# Editing an antibody Fv against Srp19

The target is Srp19 from Nitrososphaerota, a protein of the signal recognition particle. The site considered here spans helices and loops, where arginine and lysine side chains lie beside tyrosines and other hydrophobic residues.

Target sequence: MKDYDHVIVWLDYFNKNLSRSQGRRLNKEYSVPSPMLDDLSAAAKMAGYTVHSTNNMVRHPRRSNQKSGYIVIPKAGPKTRVLYRIAPKLVRVANRSKKSRPVGLKN

Starting Fv: VH: EVKLLESGGGLVQPGGSLKLSCAASGFKIIYNRMNWVRQAPGKGLEWIGEIIGPRGTFNYTPSLKDKFIISRDNAKNTLYLQMIKVRSEDTALYYCVRMDLLLELMDSWGQGTLVTVSA VL: QAVVTQESALTTSPGETVTLTCRSSTGAVGNGHDANWVQEKPDHLFTGLIGGTDNQGPGVPARFSGSLIGDKAALTITGAQTEDEAIYFCALGLPTPDVFGGGTKLTVL

The predicted pose of the binder on its target:
Amino acid sequence: MKDYDHVIVWLDYFNKNLSRSQGRRLNKEYSVPSPMLDDLSAAAKMAGYTVHSTNNMVRHPRRSNQKSGYIVIPKAGPKTRVLYRIAPKLVRVANRSKKSRPVGLKN
Amino acid sequence: EVKLLESGGGLVQPGGSLKLSCAASGFKIIYNRMNWVRQAPGKGLEWIGEIIGPRGTFNYTPSLKDKFIISRDNAKNTLYLQMIKVRSEDTALYYCVRMDLLLELMDSWGQGTLVTVSA
Amino acid sequence: QAVVTQESALTTSPGETVTLTCRSSTGAVGNGHDANWVQEKPDHLFTGLIGGTDNQGPGVPARFSGSLIGDKAALTITGAQTEDEAIYFCALGLPTPDVFGGGTKLTVL
């Protein structure tokens, strides 16, 4: 049994309010403000991934004073390709749900 | 306006090498999914590979992985395809293709550059 | 490696609705396959029509739509026109790499 048969996908990768040094990995055009863990999980499922688990109370390694979240999916090719397949679905899902949720500030 | 312009095709002998170029304008290739696709005479399309994002992650059709090397020059906004140890079956039109990230669409195609492999 | 299969040829008439399909050898096609539909006209003029299964490209006529039908991706042309005579390729992004089908030659008579 190997610990690296899965990929951890952080909310911060898609957070328009973060700089790349703060953990964002997608261009701001393809990111969302204050992404929600439920939306990330839904987007990953739309991209065809099985979501093994989620964690919404974990501090990100680069921002230990700020809480973030992640999902765990099976390893399925290069991580960057995984992120670029999830990003458009996350934008779509986040736009559909944003009217019922106030936009938060994160910095 | 988005434009892709391939160049560098021509006649090459089997076992030789050739480097194709794709000059992009109207957008920045560094933040995009950029692809090479080919079409042999009278045949369909074959995806060769891609380069994704600022870190430059590559992905290739497995059977072509050792024959082709994708690279780019972000300052010149230019994508490259290095072909090595070419064979006659590599004769094709070679296309540079952008995949629009939000639409997930192969929305911009170059005109293609012809590579002919002949003895 | 996945094999992507399309009808080799279809014939329709102006005004008719025609559906092209795209099947994967590895199983049912779902939204995660990100089906892409590309039109080829002479001389090697390629136009992206549909991406991500159902996202219509800007400037693509409204008569083109993408969907999932059963276990396949589908491109539907509602009210075919004579200029729709072309070759249509689908590509599926199974986990990696992307794979094109063999193309469907659509004839509009």
């Amino acid at each position: 049994m190997k610990d690296y048969d899965h990929v951890i996908v952080w909310l911060d990768y898609f957070n328009k309010n973060l700089s790349r040094s703060q953990g964002r990995r997608l261009n701001k055009e393809y990111s969302v403000p204050s992404p929600m863990l439920d939306d990330l999980s839904a987007a990953a499922k739309m991209a065809g991934y099985t979501v093994h688990s989620t964690n919404n109370m974990v501090r990100h390694p680069r921002r230990s004073n700020q809480k973030s979240g992640y999902i765990v999916i099976p390893k399925a090719g290069p991580k960057t390709r995984v992120l670029y397949r999830i990003a458009p679905k996350l934008v779509r899902v986040a736009n559909r749900s944003k009217k019922s949720r106030p936009v938060g500030l994160k910095n | 306006e988005v434009k892709l312009l391939e160049s560098g095709g021509g006649l090459v002998q089997p076992g030789g090498s050739l480097k194709l170029s794709c000059a992009a304008s109207g957008f920045k290739i560094i933040y995009n999914r950029m692809n090479w696709v080919r079409q042999a005479p009278g045949k369909g399309l074959e995806w060769i590979g891609e380069i994704i994002g600022p870190r430059g992650t590559f992905n290739y059709t497995p059977s072509l992985k050792d024959k082709f090397i994708i690279s780019r020059d972000n300052a010149k906004n230019t994508l490259y395809l290095q072909m090595i140890k070419v064979r006659s079956e590599d004769t094709a039109l070679y296309y540079c293709v952008r995949m629009d990230l939000l639409l997930e669409l192969m929305d911009s195609w170059g005109q293609g550059t012809l590579v002919t492999v002949s003895a | 490696q996945a094999v992507v299969t399309q009808e080799s040829a279809l014939t329709t008439s102006p005004g008719e609705t025609v559906t092209l399909t795209c099947r994967s050898s590895t199983g049912a096609v779902g939204n995660g396959h990100d089906a892409n539909w590309v039109q080829e006209k002479p001389d090697h003029l390629f136009t992206g029509l549909i991406g991500g299964t159902d996202n219509q490209g800007p400037g693509v006529p409204a008569r083109f739509s993408g969907s999932l039908i059963g276990d396949k991706a589908a491109l539907t042309i509602t009210g075919a026109q004579t200029e729709d005579e072309a070759i249509y390729f689908c590509a599926l992004g199974l986990p990696t790499p992307d794979v094109f089908g063999g193309g469907t030659k659509l004839t509009v008579l």

Numbering runs sequentially along each chain. Binder residues are labelled heavy-chain or light-chain, and all others belong to the target. Every structure and outcome is computed, with nothing measured in the laboratory. Each step edits the parent, the best design so far.

## Step 1: heavy-chain I52→D + T57→V

In CDR-H2, heavy-chain I52 rests against T80, R81 and Y84, while heavy-chain T57 touches P78 and hydrogen-bonds to T80. Altering them to aspartate and valine greatly loosens the predicted grip, and the parent stays. No reliable pose emerges, so lost packing and a lost hydroxyl are only plausible causes.

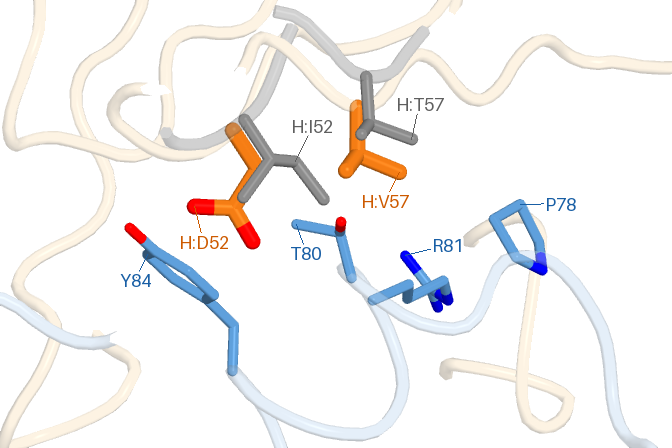
Heavy-chain I52→D + T57→V laid onto the parent's pose near P78, T80, R81 and Y84, with old side chains gray, new ones orange and target residues blue. These views use one predicted model apiece and draw its polar contacts as dashes; some don't hold up in repeat predictions, and the text doesn't count them.

## Step 2: heavy-chain R33→M + L101→I

Heavy-chain R33 contacts Y84 near the like-charged R81, and heavy-chain L101 meets Y30, Y84 and P88. With methionine and isoleucine there, the Fv is expected to bind less strongly, and both edits are dropped. The tyrosine contacts survive and the P88 contact disappears, but neither edit can be blamed alone.

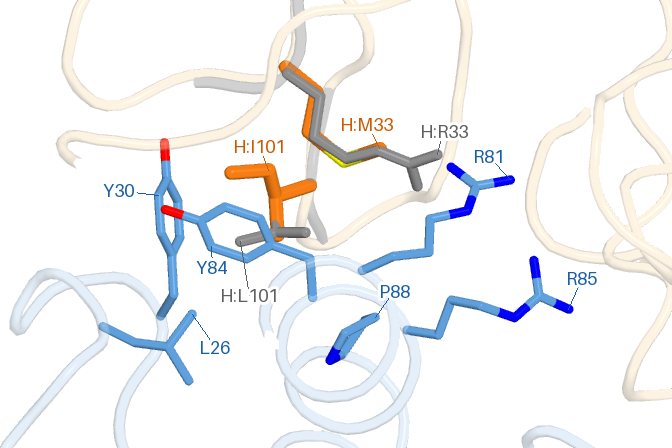
Heavy-chain R33→M + L101→I beside Y30, R81, Y84 and P88.

## Step 3: heavy-chain R55→H + light-chain D34→G

Heavy-chain R55 sits near the positive R25, while light-chain D34 forms salt bridges with R85 and K89. Histidine and glycine leave a weaker predicted binder, which is set aside. Neither holds a steady contact, and losing the aspartate's polar interactions is the likely cost.

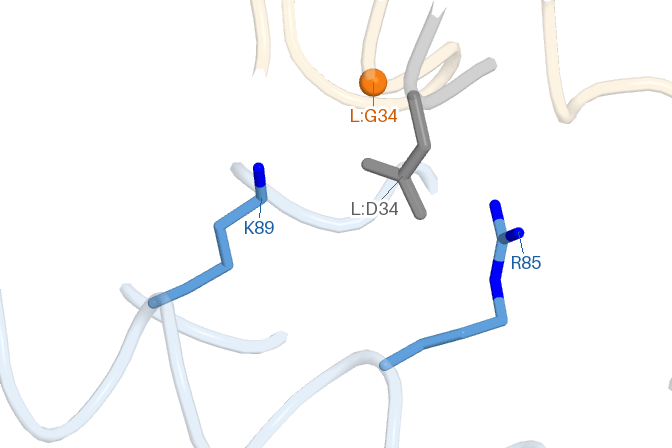
Light-chain D34→G beside R85 and K89.

## Step 4: heavy-chain R55→Y + light-chain D34→I

The same arginine near R25 and salt-bridging aspartate now become tyrosine and isoleucine. The modelled grip loosens, so the parent stands. Tyrosine finds no lasting partner, isoleucine leans on R85, and light-chain N55 gains a hydrogen bond to R92. Nonpolar packing seems a poor substitute for polar pairing beside R85 and K89.

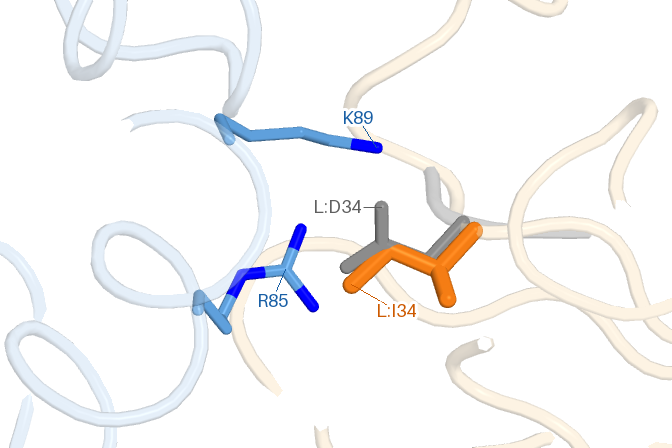
Light-chain D34→I beside R85 and K89.

## Step 5: heavy-chain R55→E + L101→I

Here the arginine near R25 becomes glutamate, and the leucine against Y30, Y84 and P88 becomes isoleucine. So edited, the Fv is predicted to bind more strongly and becomes the parent. Glutamate only grazes R25 and T80, while isoleucine keeps both tyrosines. Relief of charge repulsion may contribute, although neither edit is tested alone.

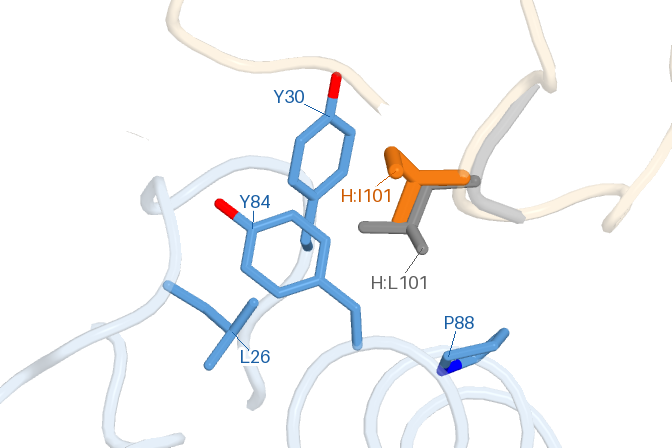
Heavy-chain L101→I beside L26, Y30, Y84 and P88.

## Step 6: heavy-chain E55→R + L102→P

Heavy-chain E55 skims R25 and T80, and heavy-chain L102, in CDR-H3, lies against Y30 and V91. Arginine and proline leave a far weaker predicted binder and are discarded. Arginine presses against R25, proline loses V91, and the R92 salt bridge passes from light-chain D54 to heavy-chain E104. Renewed repulsion, reduced packing and a constrained loop may all contribute.

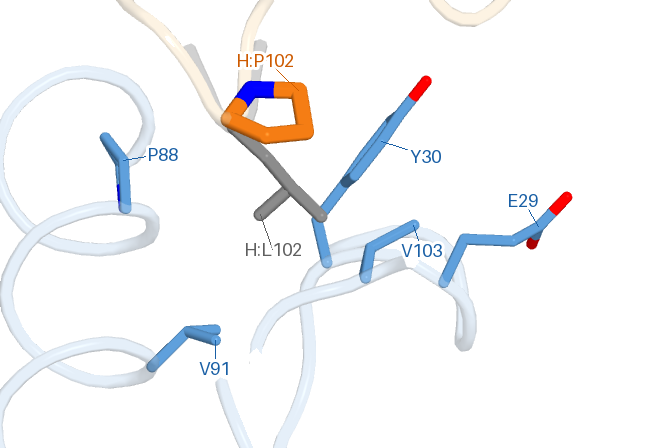
Heavy-chain L102→P beside E29, Y30, P88 and V91.

## Step 7: light-chain N31→E + G32→A

In CDR-L1, light-chain N31 brushes M46 and K89, and the backbone of light-chain G32 hydrogen-bonds to R85. Glutamate and alanine keep the computed grip about as it was and are not retained. Glutamate remains peripheral, while alanine adds contact with A47 and a backbone hydrogen bond to M46, apparently to little effect.

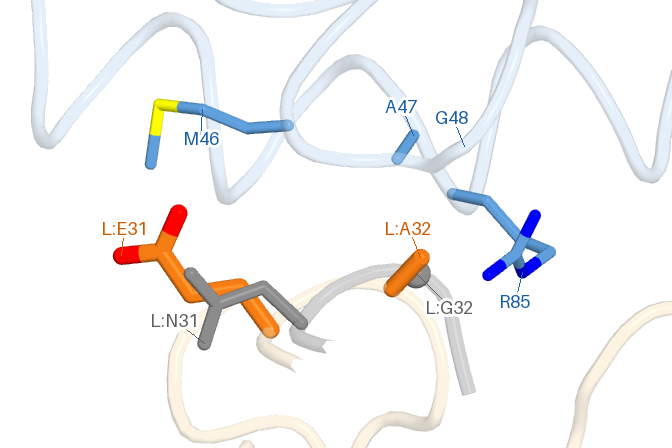
Light-chain N31→E + G32→A beside M46, A47, G48 and R85.

## Step 8: light-chain N55→Q + P97→A

Light-chain N55, in CDR-L2, scarcely reaches R92, and light-chain P97, in CDR-L3, has no steady contact. With glutamine and alanine, the Fv is expected to bind more strongly, and both are carried forward. Glutamine lies against R92, and the alanine backbone hydrogen-bonds to R81. R92 also gains a hydrogen bond to the heavy-chain L102 backbone and trades its salt bridge with light-chain D54 for one with heavy-chain E104. Longer reach and a freer backbone are plausible explanations.

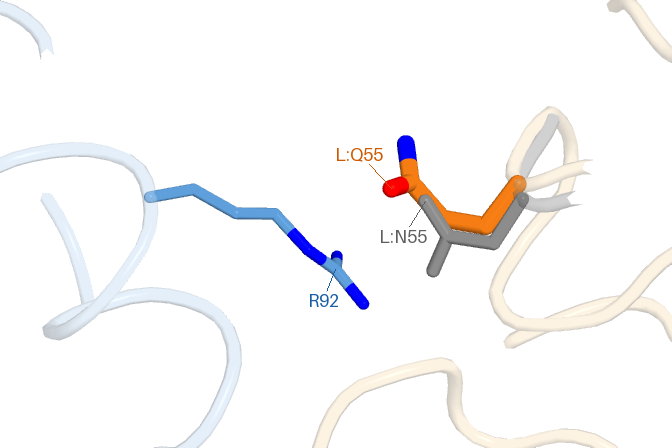
Light-chain N55→Q beside R92.

## Step 9: heavy-chain Y31→M + light-chain G93→K

Heavy-chain Y31 rests on N27, and light-chain G93 lies at the edge of R81 and R85. Methionine and lysine leave a weaker predicted binder, so the parent stays. Methionine retains N27 and adds a backbone hydrogen bond to it, while heavy-chain N32 loses its bond to Y30. Lysine makes little contact, but its charge near two arginines is probably unfavorable.

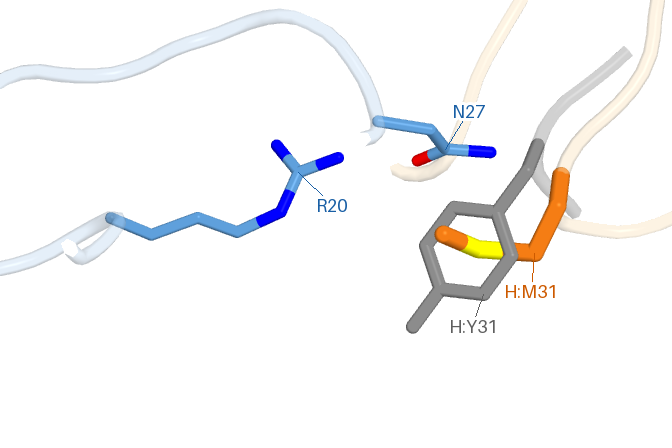
Heavy-chain Y31→M beside R20 and N27.

## Step 10: heavy-chain G53→S + light-chain P95→Y

Heavy-chain G53 grazes Y84, while light-chain P95 touches A76 and bonds to R81 through its backbone. Serine and tyrosine keep the modelled grip roughly level, and the parent stands. Serine meets Y84 and tyrosine reaches G48 and Y49, but the parent's salt bridge between heavy-chain E55 and R25 is lost, perhaps offsetting these gains.

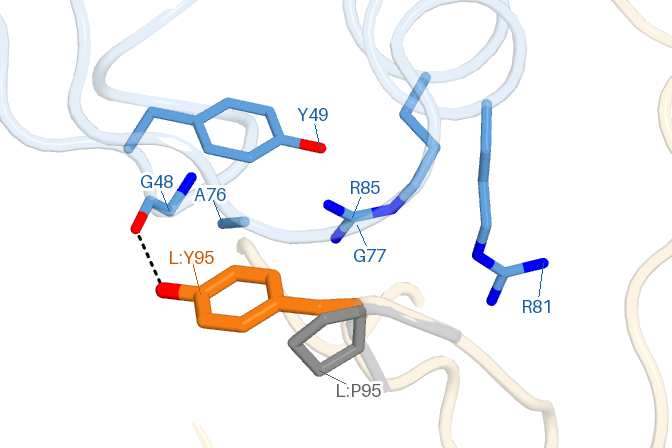
Light-chain P95→Y beside G48, Y49, A76 and R81.

## Step 11: heavy-chain I30→D + light-chain D34→N

Heavy-chain I30 has no lasting contact, whereas light-chain D34 pairs with R85 and K89. Given aspartate and asparagine, respectively, the Fv is predicted to bind about as strongly, and neither is kept. The new aspartate stays unengaged, asparagine hydrogen-bonds to K89, and the CDR-L3 backbone gains bonds to R85. Alongside steps 3 and 4, this suggests that polarity can suffice without charge at light-chain 34.

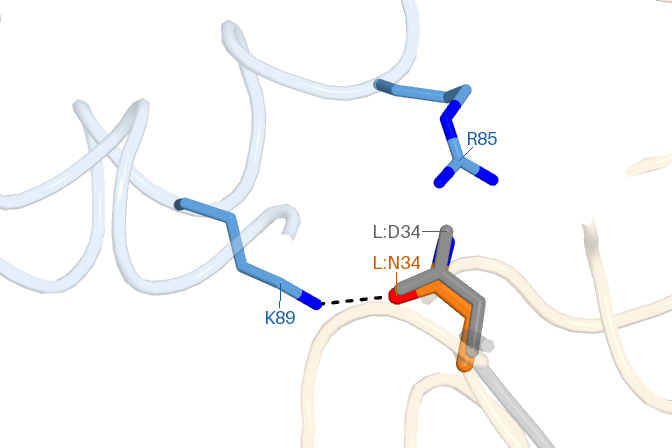
Light-chain D34→N beside R85 and K89.

## Step 12: heavy-chain Y31→D + G53→E

Heavy-chain Y31 contacts N27, and heavy-chain G53 just reaches Y84. Making both acidic leaves a comparable predicted binder, and the parent stays. Aspartate hydrogen-bonds to N27, and backbone bonds form to Y30 and Y84. Repulsion between the aspartate and E29 may cancel the benefit.

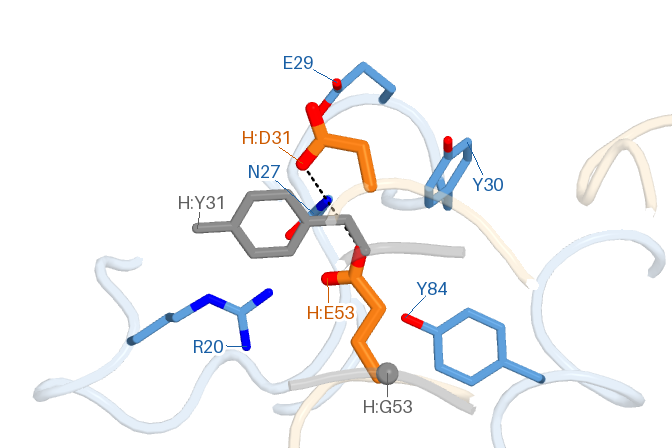
Heavy-chain Y31→D + G53→E beside N27, E29, Y30 and Y84.

## Step 13: heavy-chain N32→K + G53→M

Heavy-chain N32, hydrogen-bonded to Y30, becomes lysine, and the glycine bordering Y84 becomes methionine. The computed grip stays about the same, and neither edit is adopted. Both side chains only brush the tyrosines, and a new backbone bond from heavy-chain Y31 to Y30 may replace the lost one.

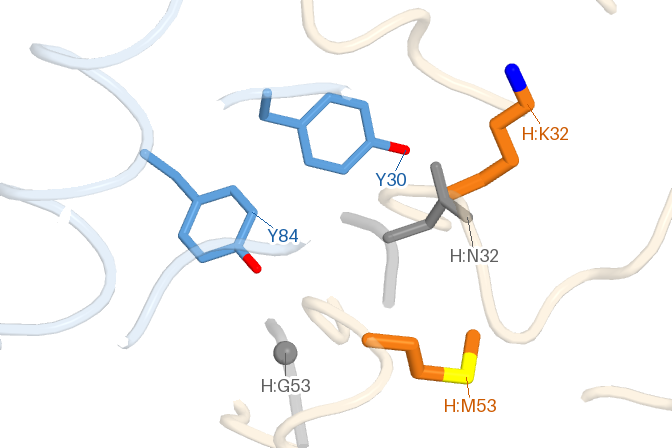
Heavy-chain N32→K + G53→M beside Y30 and Y84.

## Step 14: light-chain Q55→I + G93→Y

Light-chain Q55 lies against R92, and light-chain G93 borders R81 and R85. With isoleucine and tyrosine, the Fv is expected to bind about as strongly, so the parent remains. Isoleucine preserves the R92 contact, and the tyrosine backbone bonds to R85. Bulk seems tolerable at light-chain 93, supporting charge as the difficulty in step 9.

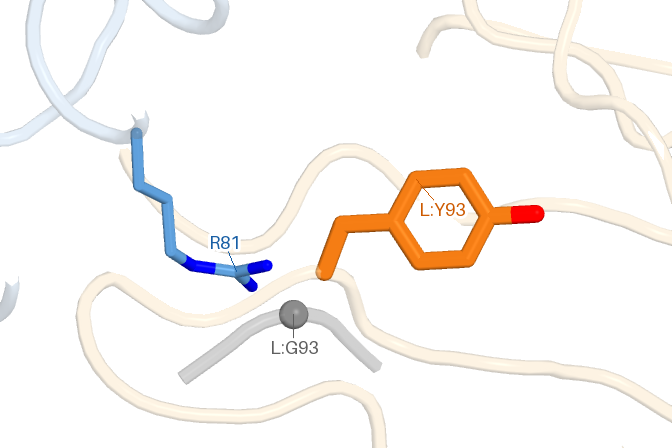
Light-chain G93→Y beside R81.

## Step 15: heavy-chain N32→A + light-chain L94→V

Heavy-chain N32 hydrogen-bonds to Y30, and the light-chain L94 backbone to R81. Alanine and valine leave a roughly equal predicted binder and are not retained. Valine keeps the backbone bond, while alanine loses contact, suggesting that the bond to Y30 is dispensable.

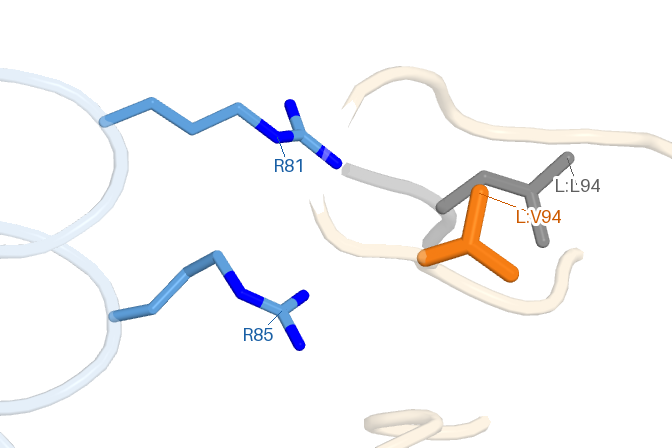
Light-chain L94→V beside R81 and R85.

## The resulting design

The best design is that of step 8, carrying heavy-chain R55→E + L101→I and light-chain N55→Q + P97→A. It is predicted to bind far more strongly than the start, with a confidently modelled interface.

Final Fv: VH: EVKLLESGGGLVQPGGSLKLSCAASGFKIIYNRMNWVRQAPGKGLEWIGEIIGPEGTFNYTPSLKDKFIISRDNAKNTLYLQMIKVRSEDTALYYCVRMDILLELMDSWGQGTLVTVSA VL: QAVVTQESALTTSPGETVTLTCRSSTGAVGNGHDANWVQEKPDHLFTGLIGGTDQQGPGVPARFSGSLIGDKAALTITGAQTEDEAIYFCALGLPTADVFGGGTKLTVL

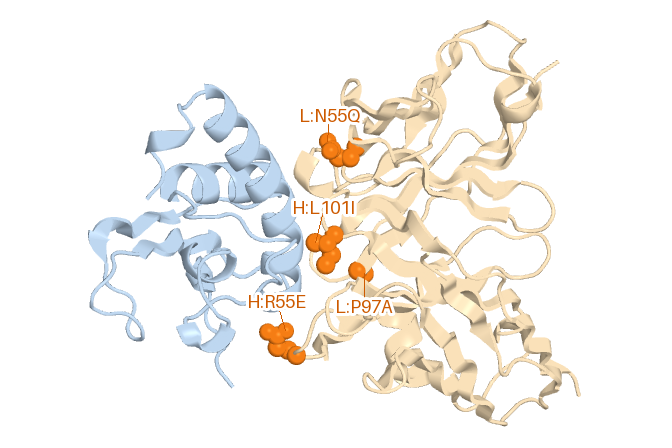
The final complex, with the target pale blue, the binder pale orange and side chains differing from the start as orange spheres.

## What Srp19 wants from a binder

The predictions favor acidic or polar partners for the target's basic residues: heavy-chain E55 for R25, heavy-chain E50 and light-chain D98 for R81, heavy-chain E104 for K89 and R92, and aspartate or asparagine at light-chain 34. They also favor aliphatic packing against Y30 and Y84 from heavy-chain 52, 101 and 102, threonine at heavy-chain 57, glutamine or isoleucine at light-chain 55, and a CDR-L3 backbone available to R81, as with light-chain A97. Heavy-chain 32 and 53 appear permissive.

Because edits come in pairs and some contacts are never varied, these preferences remain inferences. The predictions argue against positive charge at heavy-chain 55 or light-chain 93, glycine or isoleucine at light-chain 34, proline at heavy-chain 102, and heavy-chain I52→D + T57→V.